Designing an antibody Fv against a YlxR domain-containing protein

A largely helical surface crowded with glutamates, lysines and arginines poses a chemical problem: a binder must displace water from charged groups and offer something in return, while also fitting the uncharged side chains between them. Here that surface belongs to a YlxR domain-containing protein from Campylobacterota.

Target sequence: MKKNEPIRMCISCRTRKPQKSLIRLQHNNSTIVPFKGIGRSFYVCRECSLIEKKLRGLVKRFSLNDEAKEQLIQYLEGVR

Starting Fv: VH: EVQLVQSGAEVKKPGASVKVSCKASGYTFTDYFTHWVRQAPGQGLEWMGRIWILEGTTNYAQKFQGRVTMTRDTSISTAYMELSRLRSDDTAVYYCARGHLEYWGQGTLVTVSS VL: QSVLTQPPSVSEAPRQRVTISCSGSSSYIDNYDVHWYQQLPGKAPKLLIYYDDERPAGVSDRFSGSKSGTSASLAISGLQSEDEADYYCAASDRRLGHTVFGGGTKLTVL

The predicted pose of the binder on its target:
């Protein structure tokens, strides 16, 4: 029996998509990192991960400093 | 503290290949793209491509597709750019740069002449 | 020929303000991240502005960037002789993972 893939929401545009099509992230203190398997996670769709205004929204929402912002942006561009 | 140190100048004949190295220090090498940009004498900047260091995946400018290869060795924090089938108009200073091109290497002059 | 068009040169008097434009072949430059670089003679380029209007640490607030749907601009206020340099815009296409530079603008401070 095939297992149905969970549907999750992009935090930026609120569009619902299969979990596999989304980038799964975790907020850890002052950083956003790839999900580590434990704790609360959130999702960003690949389209929103490439849009400057949406990325600025994440930085503001999670109060990222410049280093954390830069690391997030590089990661999102690298994994898309 | 961030440094990108490139290999020395090269003189090549048409038809040869060149491989320029770029050793990174002062940052987590795998967290950033490394870009390659060249500048012919008296000319502007020309983006050649980038490599996502963590996974080794690349994006090349169309002009260089098929002639350029960008690689890295994470064990020595070094990125490489190889340009093949050189011709005289490939004479330029070749730069590596990190991330959003915010830190640049010192440049490597590659001269292609017979 | 560059995909991004910059004026080949601009000039302005000391202590004044100058604006350097950067326009694409498309009216939709807003879809791109725009960065600006200063290149002094014989030196590697230096980042001045990234992500359209953000200034990295260590860059004077005399430099500012902006972007509209048709073009991007670098503004330099309080011009000083040490601002004489070549200035490049760059546009990054995150979908394709490509970057292109404008042709460059030589700034002269008269």
């Amino acid at each position: 029996m095939k297992k149905n893939e969970p549907i999750r929401m992009c935090i930026s545009c609120r569009t619902r998509k299969p979990q596999k099509s989304l980038i799964r992230l975790q907020h850890n203190n002052s950083t956003i990192v790839p999900f580590k398997g434990i704790g609360r996670s959130f999702y960003v769709c690949r389209e929103c991960s490439l849009i400057e205004k949406k990325l600025r929204g994440l930085v503001k929402r999670f109060s990222l400093n410049d280093e954390a912002k830069e690391q997030l942006i590089q990661y999102l561009e690298g994994v898309r | 503290e961030v440094q990108l140190v490139q290999s020395g100048a090269e003189v090549k004949k048409p038809g040869a290949s060149v491989k320029v190295s770029c050793k990174a220090s002062g940052y987590t090498f795998t967290d950033y793209f490394t870009h390659w940009v060249r500048q012919a004498p008296g000319q502007g900047l020309e983006w050649m491509g980038r490599i996502w260091i963590l996974e080794g995946t690349t994006n090349y400018a169309q002009k260089f597709q098929g002639r350029v290869t960008m690689t890295r060795d994470t064990s020595i924090s070094t990125a490489y750019m190889e340009l093949s089938r050189l011709r005289s108009d490939d004479t330029a200073v070749y730069y590596c740069a990190r991330g959003h091109l915010e830190y640049w290497g010192q440049g490597t002059l590659v001269t292609v002449s017979s | 020929q560059s995909v991004l068009t910059q004026p080949p040169s601009v000039s302005e008097a000391p202590r004044q303000r100058v604006t350097i434009s950067c326009s694409g072949s498309s009216s939709y430059i807003d879809n791109y991240d725009v960065h600006w670089y200063q290149q002094l003679p014989g030196k590697a380029p230096k980042l001045l502005i990234y992500y359209d209007d953000e200034r990295p640490a260590g860059v004077s607030d005399r430099f500012s960037g902006s972007k509209s749907g048709t073009s991007a601009s670098l503004a330099i206020s309080g011009l000083q002789s040490e601002d004489e340099a070549d200035y490049y815009c760059a546009a990054s296409d995150r979908r394709l993972g490509h970057t292109v530079f404008g042709g460059g603008t030589k700034l002269t401070v008269l």

All structures and binding outcomes here are model predictions, and experiments could show otherwise. The prefixes H: and L: mark the binder's heavy and light chains, each numbered sequentially, and residues without a prefix belong to the target. Each variant is compared with the template, the best design so far, which changes only where stated.

1. Problem: Is editing H:tyrosine 32 to phenylalanine a good or bad idea for binding? Solution: A bad idea here; predicted binding drops sharply. In CDR-H1, H:Tyr32 rests against the target's Gln74. The edit removes only a hydroxyl, yet the variant cannot be placed reliably on the target, so contacts do not explain the loss.

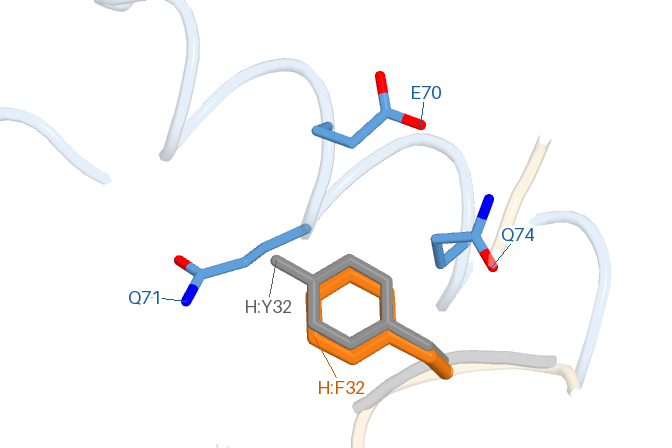
H:tyrosine 32 to phenylalanine, overlaid on the template's pose, with the old side chain gray, the new one orange, and target Glu70, Gln71 and Gln74 blue. Only one of the repeated predictions is pictured each time, with dashes for its possible hydrogen bonds; the text counts only contacts that most of the models share.

2. Problem: What do L:leucine 96 to tyrosine and L:glycine 97 to threonine do to affinity? Solution: They greatly lower predicted affinity. Both original CDR-L3 residues only graze Arg80, and the variant has no dependable binding pose. Added bulk or lost glycine flexibility may disturb the loop, but neither edit can be singled out.

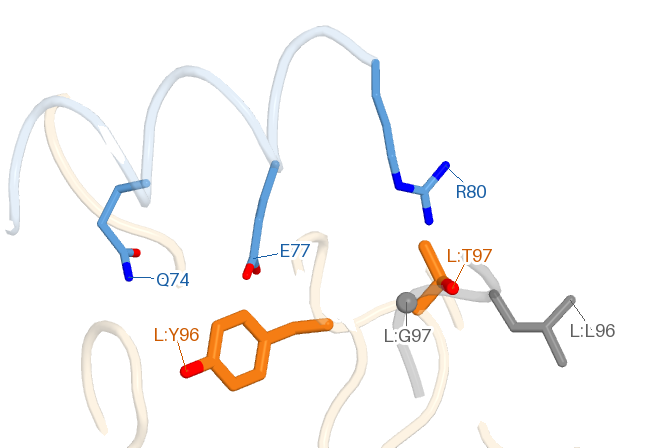
L:leucine 96 to tyrosine and L:glycine 97 to threonine, overlaid on the template's pose beside target Gln74, Glu77 and Arg80.

3. Problem: What is H:aspartate 31 to methionine likely to do to binding? Solution: It is predicted to enhance it greatly, and this variant becomes the template. H:Asp31 hardly reaches Gln71 and Gln74, whereas H:Met31 nestles against Pro34, Gln71 and Tyr75. A flexible, nonpolar side chain plausibly suits those proline and tyrosine rings better than a short carboxylate. Elsewhere, H:Arg98 gains a salt bridge to Glu67, while L:Arg94 loses its bridge to Glu77.

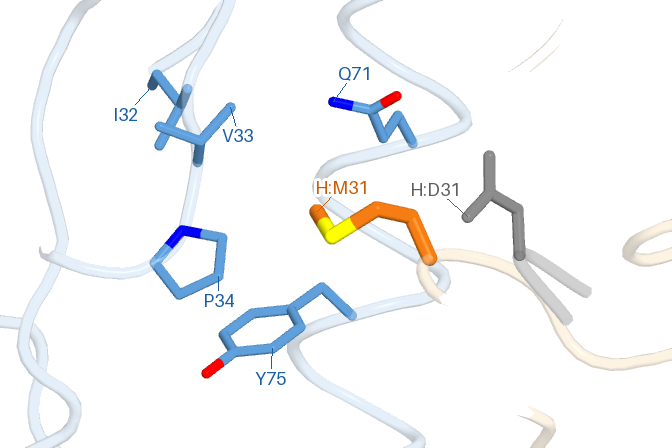
H:aspartate 31 to methionine, with target Pro34, Gln71 and Tyr75.

4. Problem: Should I prioritize H:tyrosine 32 to phenylalanine when choosing which binders to make now? Solution: Yes; predicted binding rises, and the edit joins the template. The ring gives up a hydrogen bond to Glu67 but stays against Glu70, Gln71 and Gln74, and H:His100 gains a backbone hydrogen bond with Glu70. The same edit fares badly in variant 1, so its value appears to depend on having H:Met31 next door.

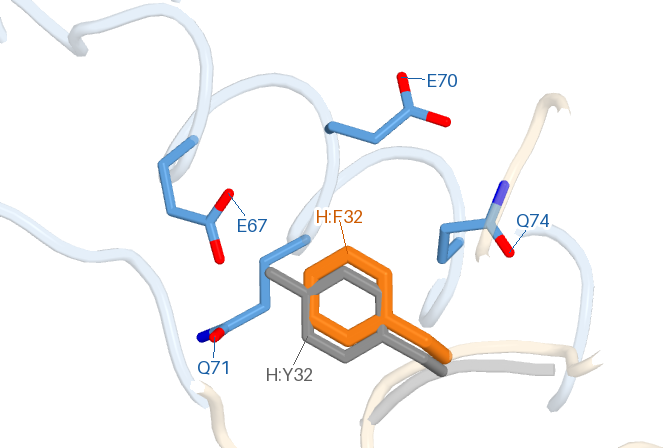
H:tyrosine 32 to phenylalanine, with target Glu67, Glu70, Gln71 and Gln74.

5. Problem: H:arginine 50 to lysine with H:leucine 54 to valine: good idea or bad? Solution: Bad; modelled binding drops. Lysine preserves the salt bridge to Glu77, and neither residue at H:54 holds a lasting contact. However, L:Arg94 loses its contacts with Leu50 and the Ile73 backbone. The cost may be indirect, and it cannot be assigned to one edit.

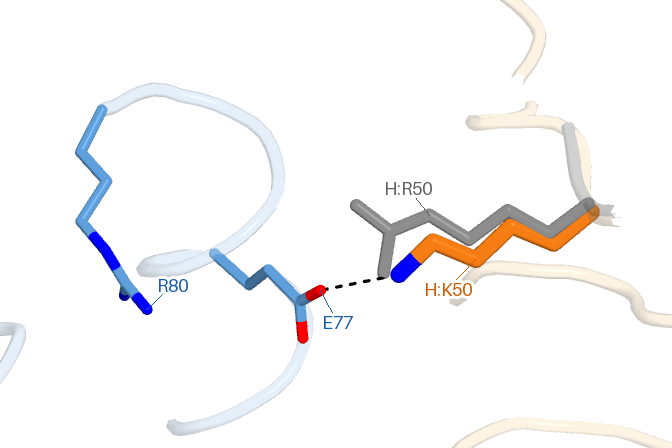
H:arginine 50 to lysine, with target Glu77 and Arg80.

6. Problem: What does L:tyrosine 50 to leucine do to affinity? Solution: Nothing meaningful; computed affinity holds steady. In this template the framework tyrosine only brushes Asp66 and Glu70, and leucine still brushes Glu70, so there seems to be little to lose.

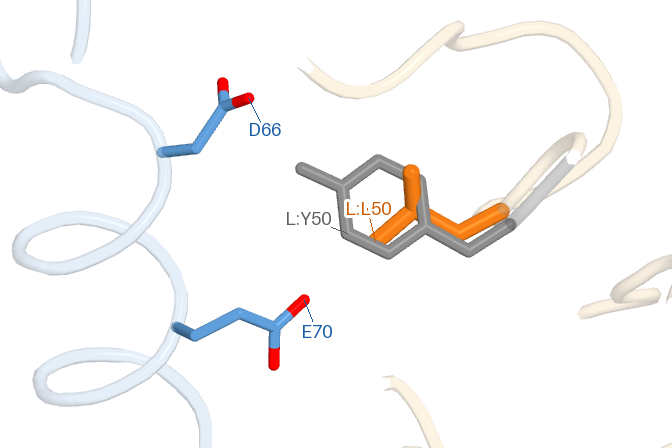
L:tyrosine 50 to leucine, with target Asp66 and Glu70.

7. Problem: What are L:aspartate 52 to glycine and L:arginine 95 to tyrosine likely to do to binding? Solution: Likely nothing, by prediction. Glycine gives up only a faint contact with Lys53. L:Tyr95 keeps the backbone hydrogen bond with Arg80 and leans on Leu50, but L:Arg94 loses its own packing there, so gains and losses may cancel.

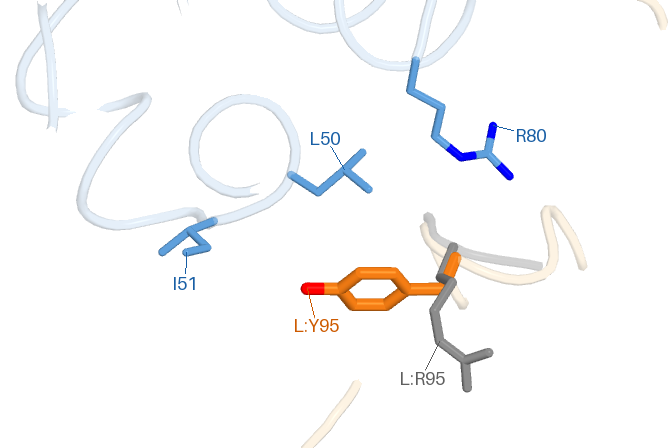
L:arginine 95 to tyrosine, with target Leu50, Ile51 and Arg80.

8. Problem: Should I prioritize H:glycine 99 to isoleucine? Solution: No; predicted binding falls. Like glycine, isoleucine scarcely meets Glu70 and Gln74, and neighboring H:His100 loses its hydrogen bonds with Glu70. A bulky, branched residue may reshape CDR-H3 at a cost that new packing by H:Phe33 and L:Tyr51 does not repay.

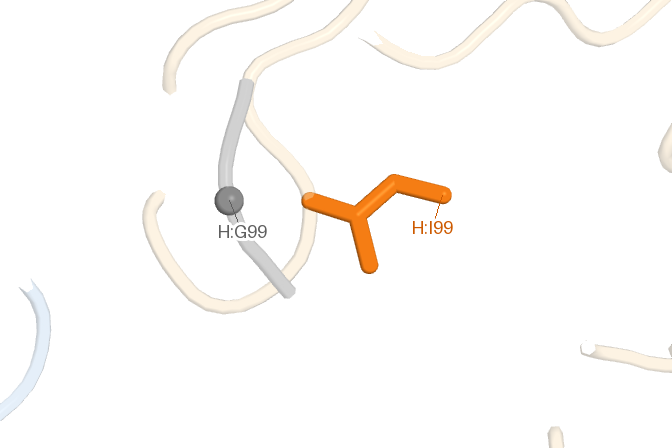
H:glycine 99 to isoleucine, with the template overlaid on the variant's pose and no target residue near enough to draw.

9. Problem: L:aspartate 52 to glutamate with L:leucine 96 to tyrosine: good idea or bad? Solution: Neither, really; modelled binding holds steady. L:Glu52 approaches the like-charged target Glu52, and L:Tyr96 loses leucine's glancing contact with Arg80. Tyrosine is thus tolerated here, which suggests that the loss in variant 2 involves the threonine or the earlier template.

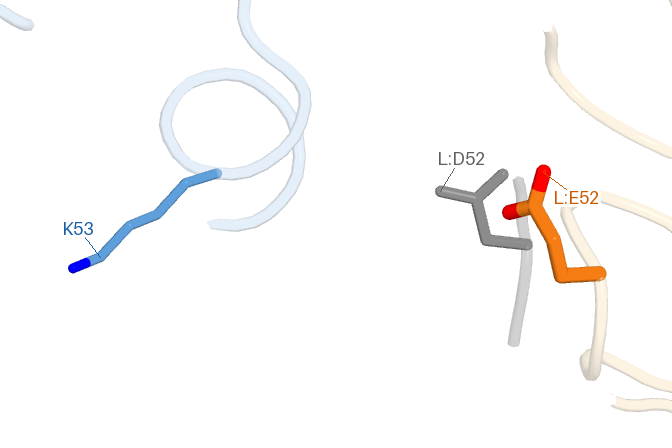
L:aspartate 52 to glutamate, with target Lys53.

10. Problem: What do H:tyrosine 27 to histidine and H:arginine 98 to glutamine do to affinity? Solution: They lower predicted affinity steeply. Either residue at H:27 only skims Glu67, but neutral H:Gln98 loses arginine's salt bridge to that glutamate and finds no stable partner. The missing positive charge is the likelier cause, although the edits are not tested separately.

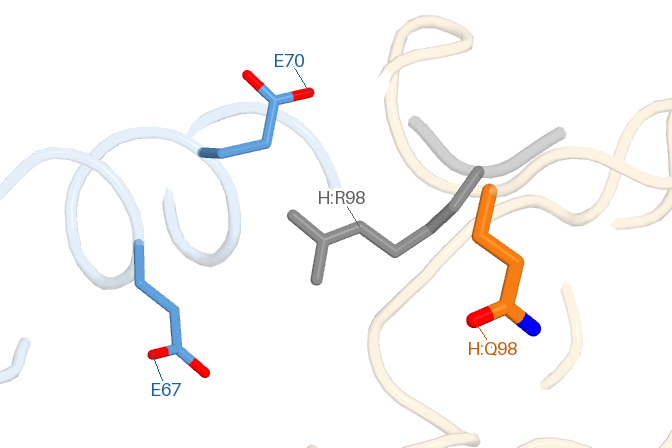
H:arginine 98 to glutamine, with target Glu67 and Glu70.

11. Problem: What are H:histidine 100 to proline and H:glutamate 102 to lysine likely to do to binding? Solution: They are predicted to enhance it, and both enter the template. H:Glu102 holds a negative charge near Glu70, whereas H:Lys102 forms a salt bridge with it, as H:Arg98 now does too. Proline stays against Glu70 but forfeits histidine's hydrogen bonds with Glu70 and Gln74. Turning repulsion into attraction plausibly outweighs that loss, and proline may stiffen the loop, but the credit belongs to the pair.

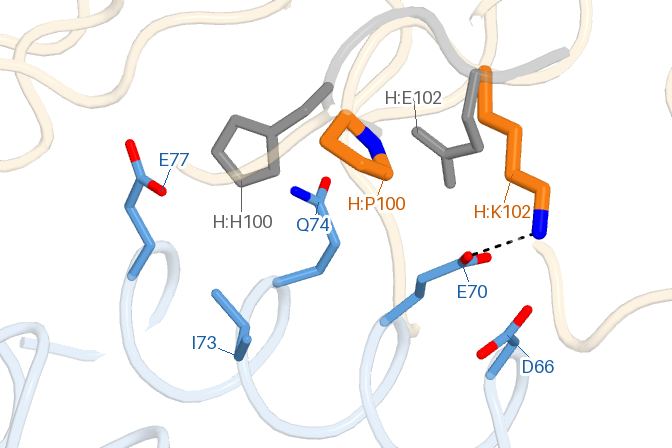
H:histidine 100 to proline and H:glutamate 102 to lysine, with target Asp66, Glu70, Ile73 and Gln74.

12. Problem: Should I prioritize H:phenylalanine 32 to histidine with L:tyrosine 50 to serine? Solution: No; expected binding falls. Histidine keeps contact with Gln71 and Gln74 but lets go of Glu70. In this template, unlike that of variant 6, L:Tyr50 lies against Lys69 and Glu70 and hydrogen-bonds to both, and the small serine loses all of this. Either edit, or both, may hurt by uncovering Glu70.

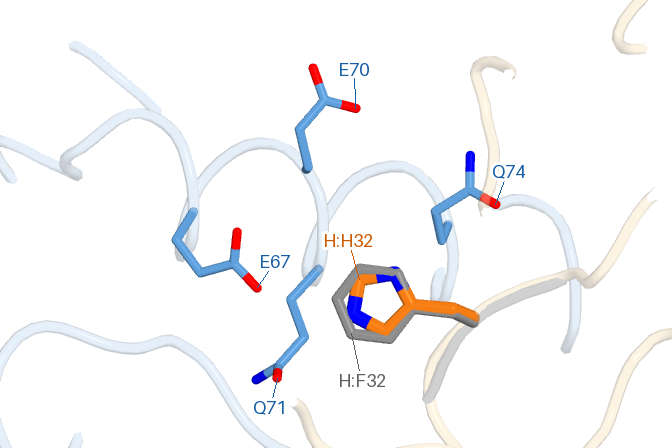
H:phenylalanine 32 to histidine, with target Glu67, Glu70, Gln71 and Gln74.

13. Problem: Is L:aspartate 52 to asparagine a good or bad idea? Solution: Neither; predicted binding stays about level. The amide replaces a like-charge encounter with target Glu52 by a hydrogen bond. This looks favorable, but the bond may be worth little more than those both groups could make with water.

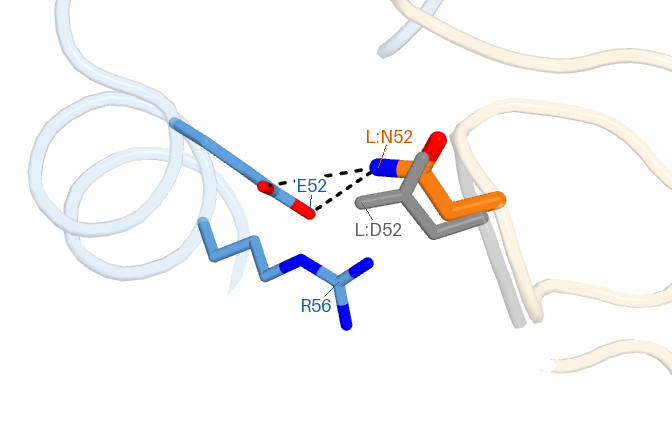
L:aspartate 52 to asparagine, with target Glu52 and Arg56.

14. Problem: What does L:glycine 97 to tyrosine do to affinity? Solution: Nothing meaningful in the prediction. Glycine grazes Glu77, and the much larger tyrosine merely grazes Glu77 and Arg80. The ring apparently finds room but no surface to settle on.

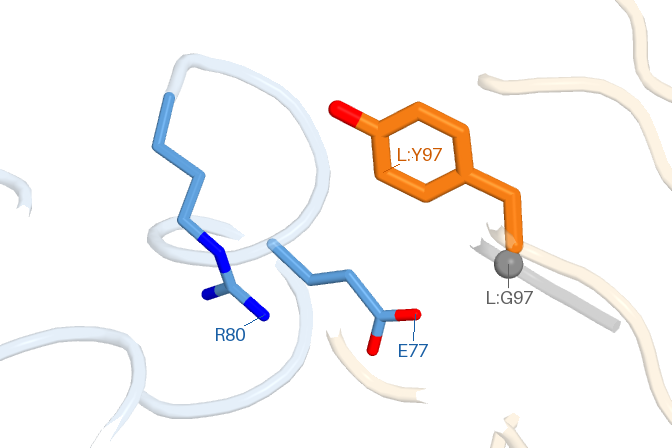
L:glycine 97 to tyrosine, with target Glu77 and Arg80.

15. Problem: What is L:arginine 94 to lysine likely to do to binding? Solution: Likely nothing; computed binding is about the same. Arginine lies along Glu52, Leu55 and Glu77 and has hydrogen bonds involving backbone atoms with Leu50 and Arg80. Lysine retains only the packing on Glu77. The contacts do not explain why so much can go at so little cost.

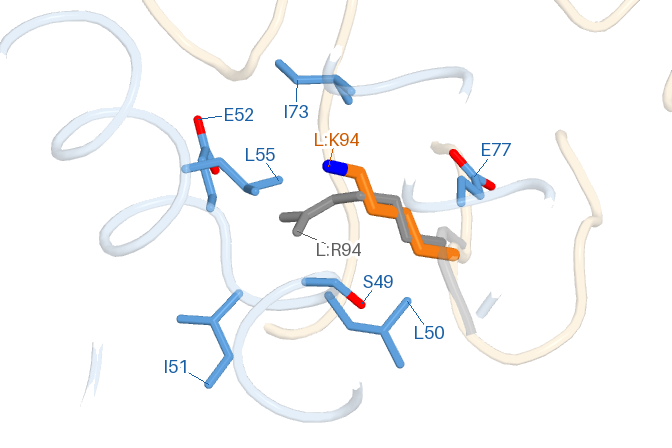
L:arginine 94 to lysine, with target Leu50, Glu52, Leu55 and Glu77.

16. Problem: Should I prioritize L:aspartate 52 to lysine? Solution: There is no particular reason to; predicted binding is essentially unchanged. Lysine forms a salt bridge with target Glu52 but also approaches the positive Arg56. These effects may offset each other, though the similar results with glycine, glutamate and asparagine suggest that this position simply matters little.

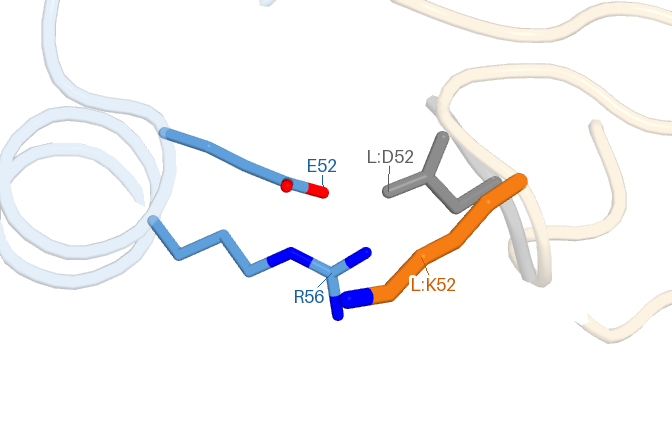
L:aspartate 52 to lysine, with target Glu52 and Arg56.

17. Problem: H:arginine 50 to leucine with L:arginine 95 to aspartate: good idea or bad? Solution: Bad; modelled binding drops. Leucine abandons the salt bridge to Glu77, which now sits near the negative L:Asp33. L:Asp95 rests on target Leu50, which arginine hardly reaches. Making the binder more negative around Glu77 probably hurts, although each edit's share is unknown.

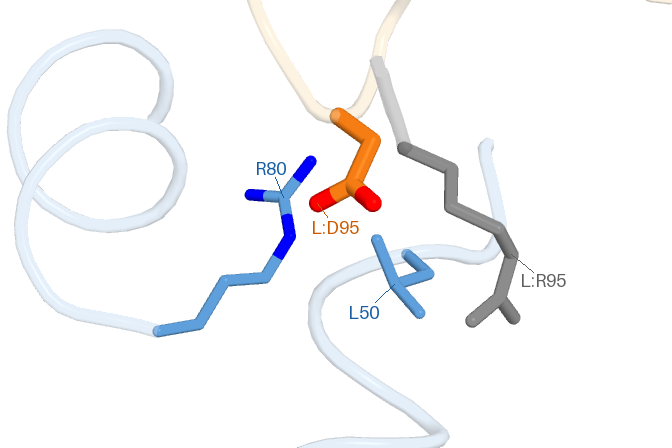
L:arginine 95 to aspartate, with target Leu50 and Arg80.

18. Problem: What does H:tyrosine 103 to phenylalanine do to affinity? Solution: Nothing meaningful; predicted affinity holds steady. Either ring makes only marginal contact with Glu67 and Glu70, so the hydroxyl seems dispensable. H:Lys102 gains a salt bridge to Asp66 without evident benefit.

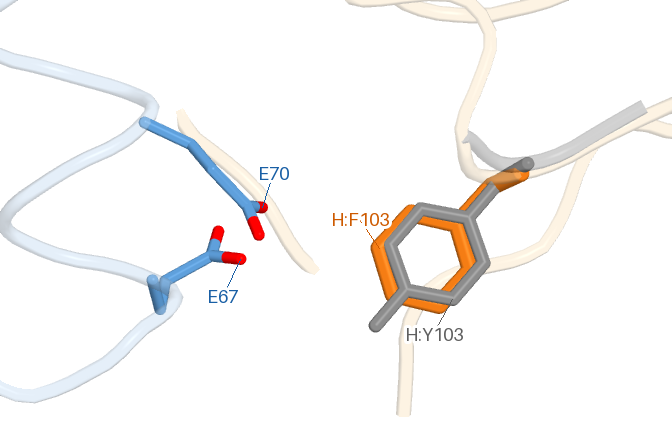
H:tyrosine 103 to phenylalanine, with target Glu67 and Glu70.

The best design overall is variant 11, which carries H:Met31, H:Phe32, H:Pro100 and H:Lys102. It is predicted to bind far better than the starting Fv, with a confidently modelled interface.

Final Fv: VH: EVQLVQSGAEVKKPGASVKVSCKASGYTFTMFFTHWVRQAPGQGLEWMGRIWILEGTTNYAQKFQGRVTMTRDTSISTAYMELSRLRSDDTAVYYCARGPLKYWGQGTLVTVSS VL: QSVLTQPPSVSEAPRQRVTISCSGSSSYIDNYDVHWYQQLPGKAPKLLIYYDDERPAGVSDRFSGSKSGTSASLAISGLQSEDEADYYCAASDRRLGHTVFGGGTKLTVL

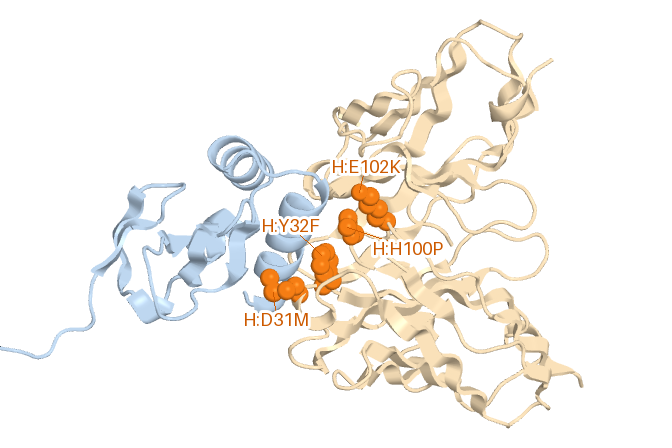
The whole final complex, with the target pale blue, the binder pale orange, and side chains that differ from the start as orange spheres.

Against this target, the predictions favor nonpolar packing beside a cluster of positive charge. The packing comes from methionine at H:31, against Pro34, Gln71 and Tyr75, and, once that is present, phenylalanine at H:32. The charge comes from H:Arg98 and H:Lys102, the latter introduced with H:Pro100, facing the acidic patch of Glu67 and Glu70. Further along the helix, arginine is the preferred residue at H:50, opposite Glu77.

Aromatic rings fill out the modelled interface: H:Phe33 and H:Trp52 around Gln74 and Gly78, and L:Tyr50 and L:Tyr51 around Lys69. The acidic L:Asp53 and L:Glu54 pair with Arg56. Of these, only L:Tyr50 is ever edited, so the case for the others rests on contacts alone.

The predictions disfavor bulk at H:99, variants that replace H:Arg50 or H:Arg98, smaller polar residues at H:32 and L:50 together, and, on the starting design, L:Tyr96 paired with L:Thr97. They show little to gain from the edits tried at L:52, L:94 and H:103, even when a new hydrogen bond or salt bridge appears.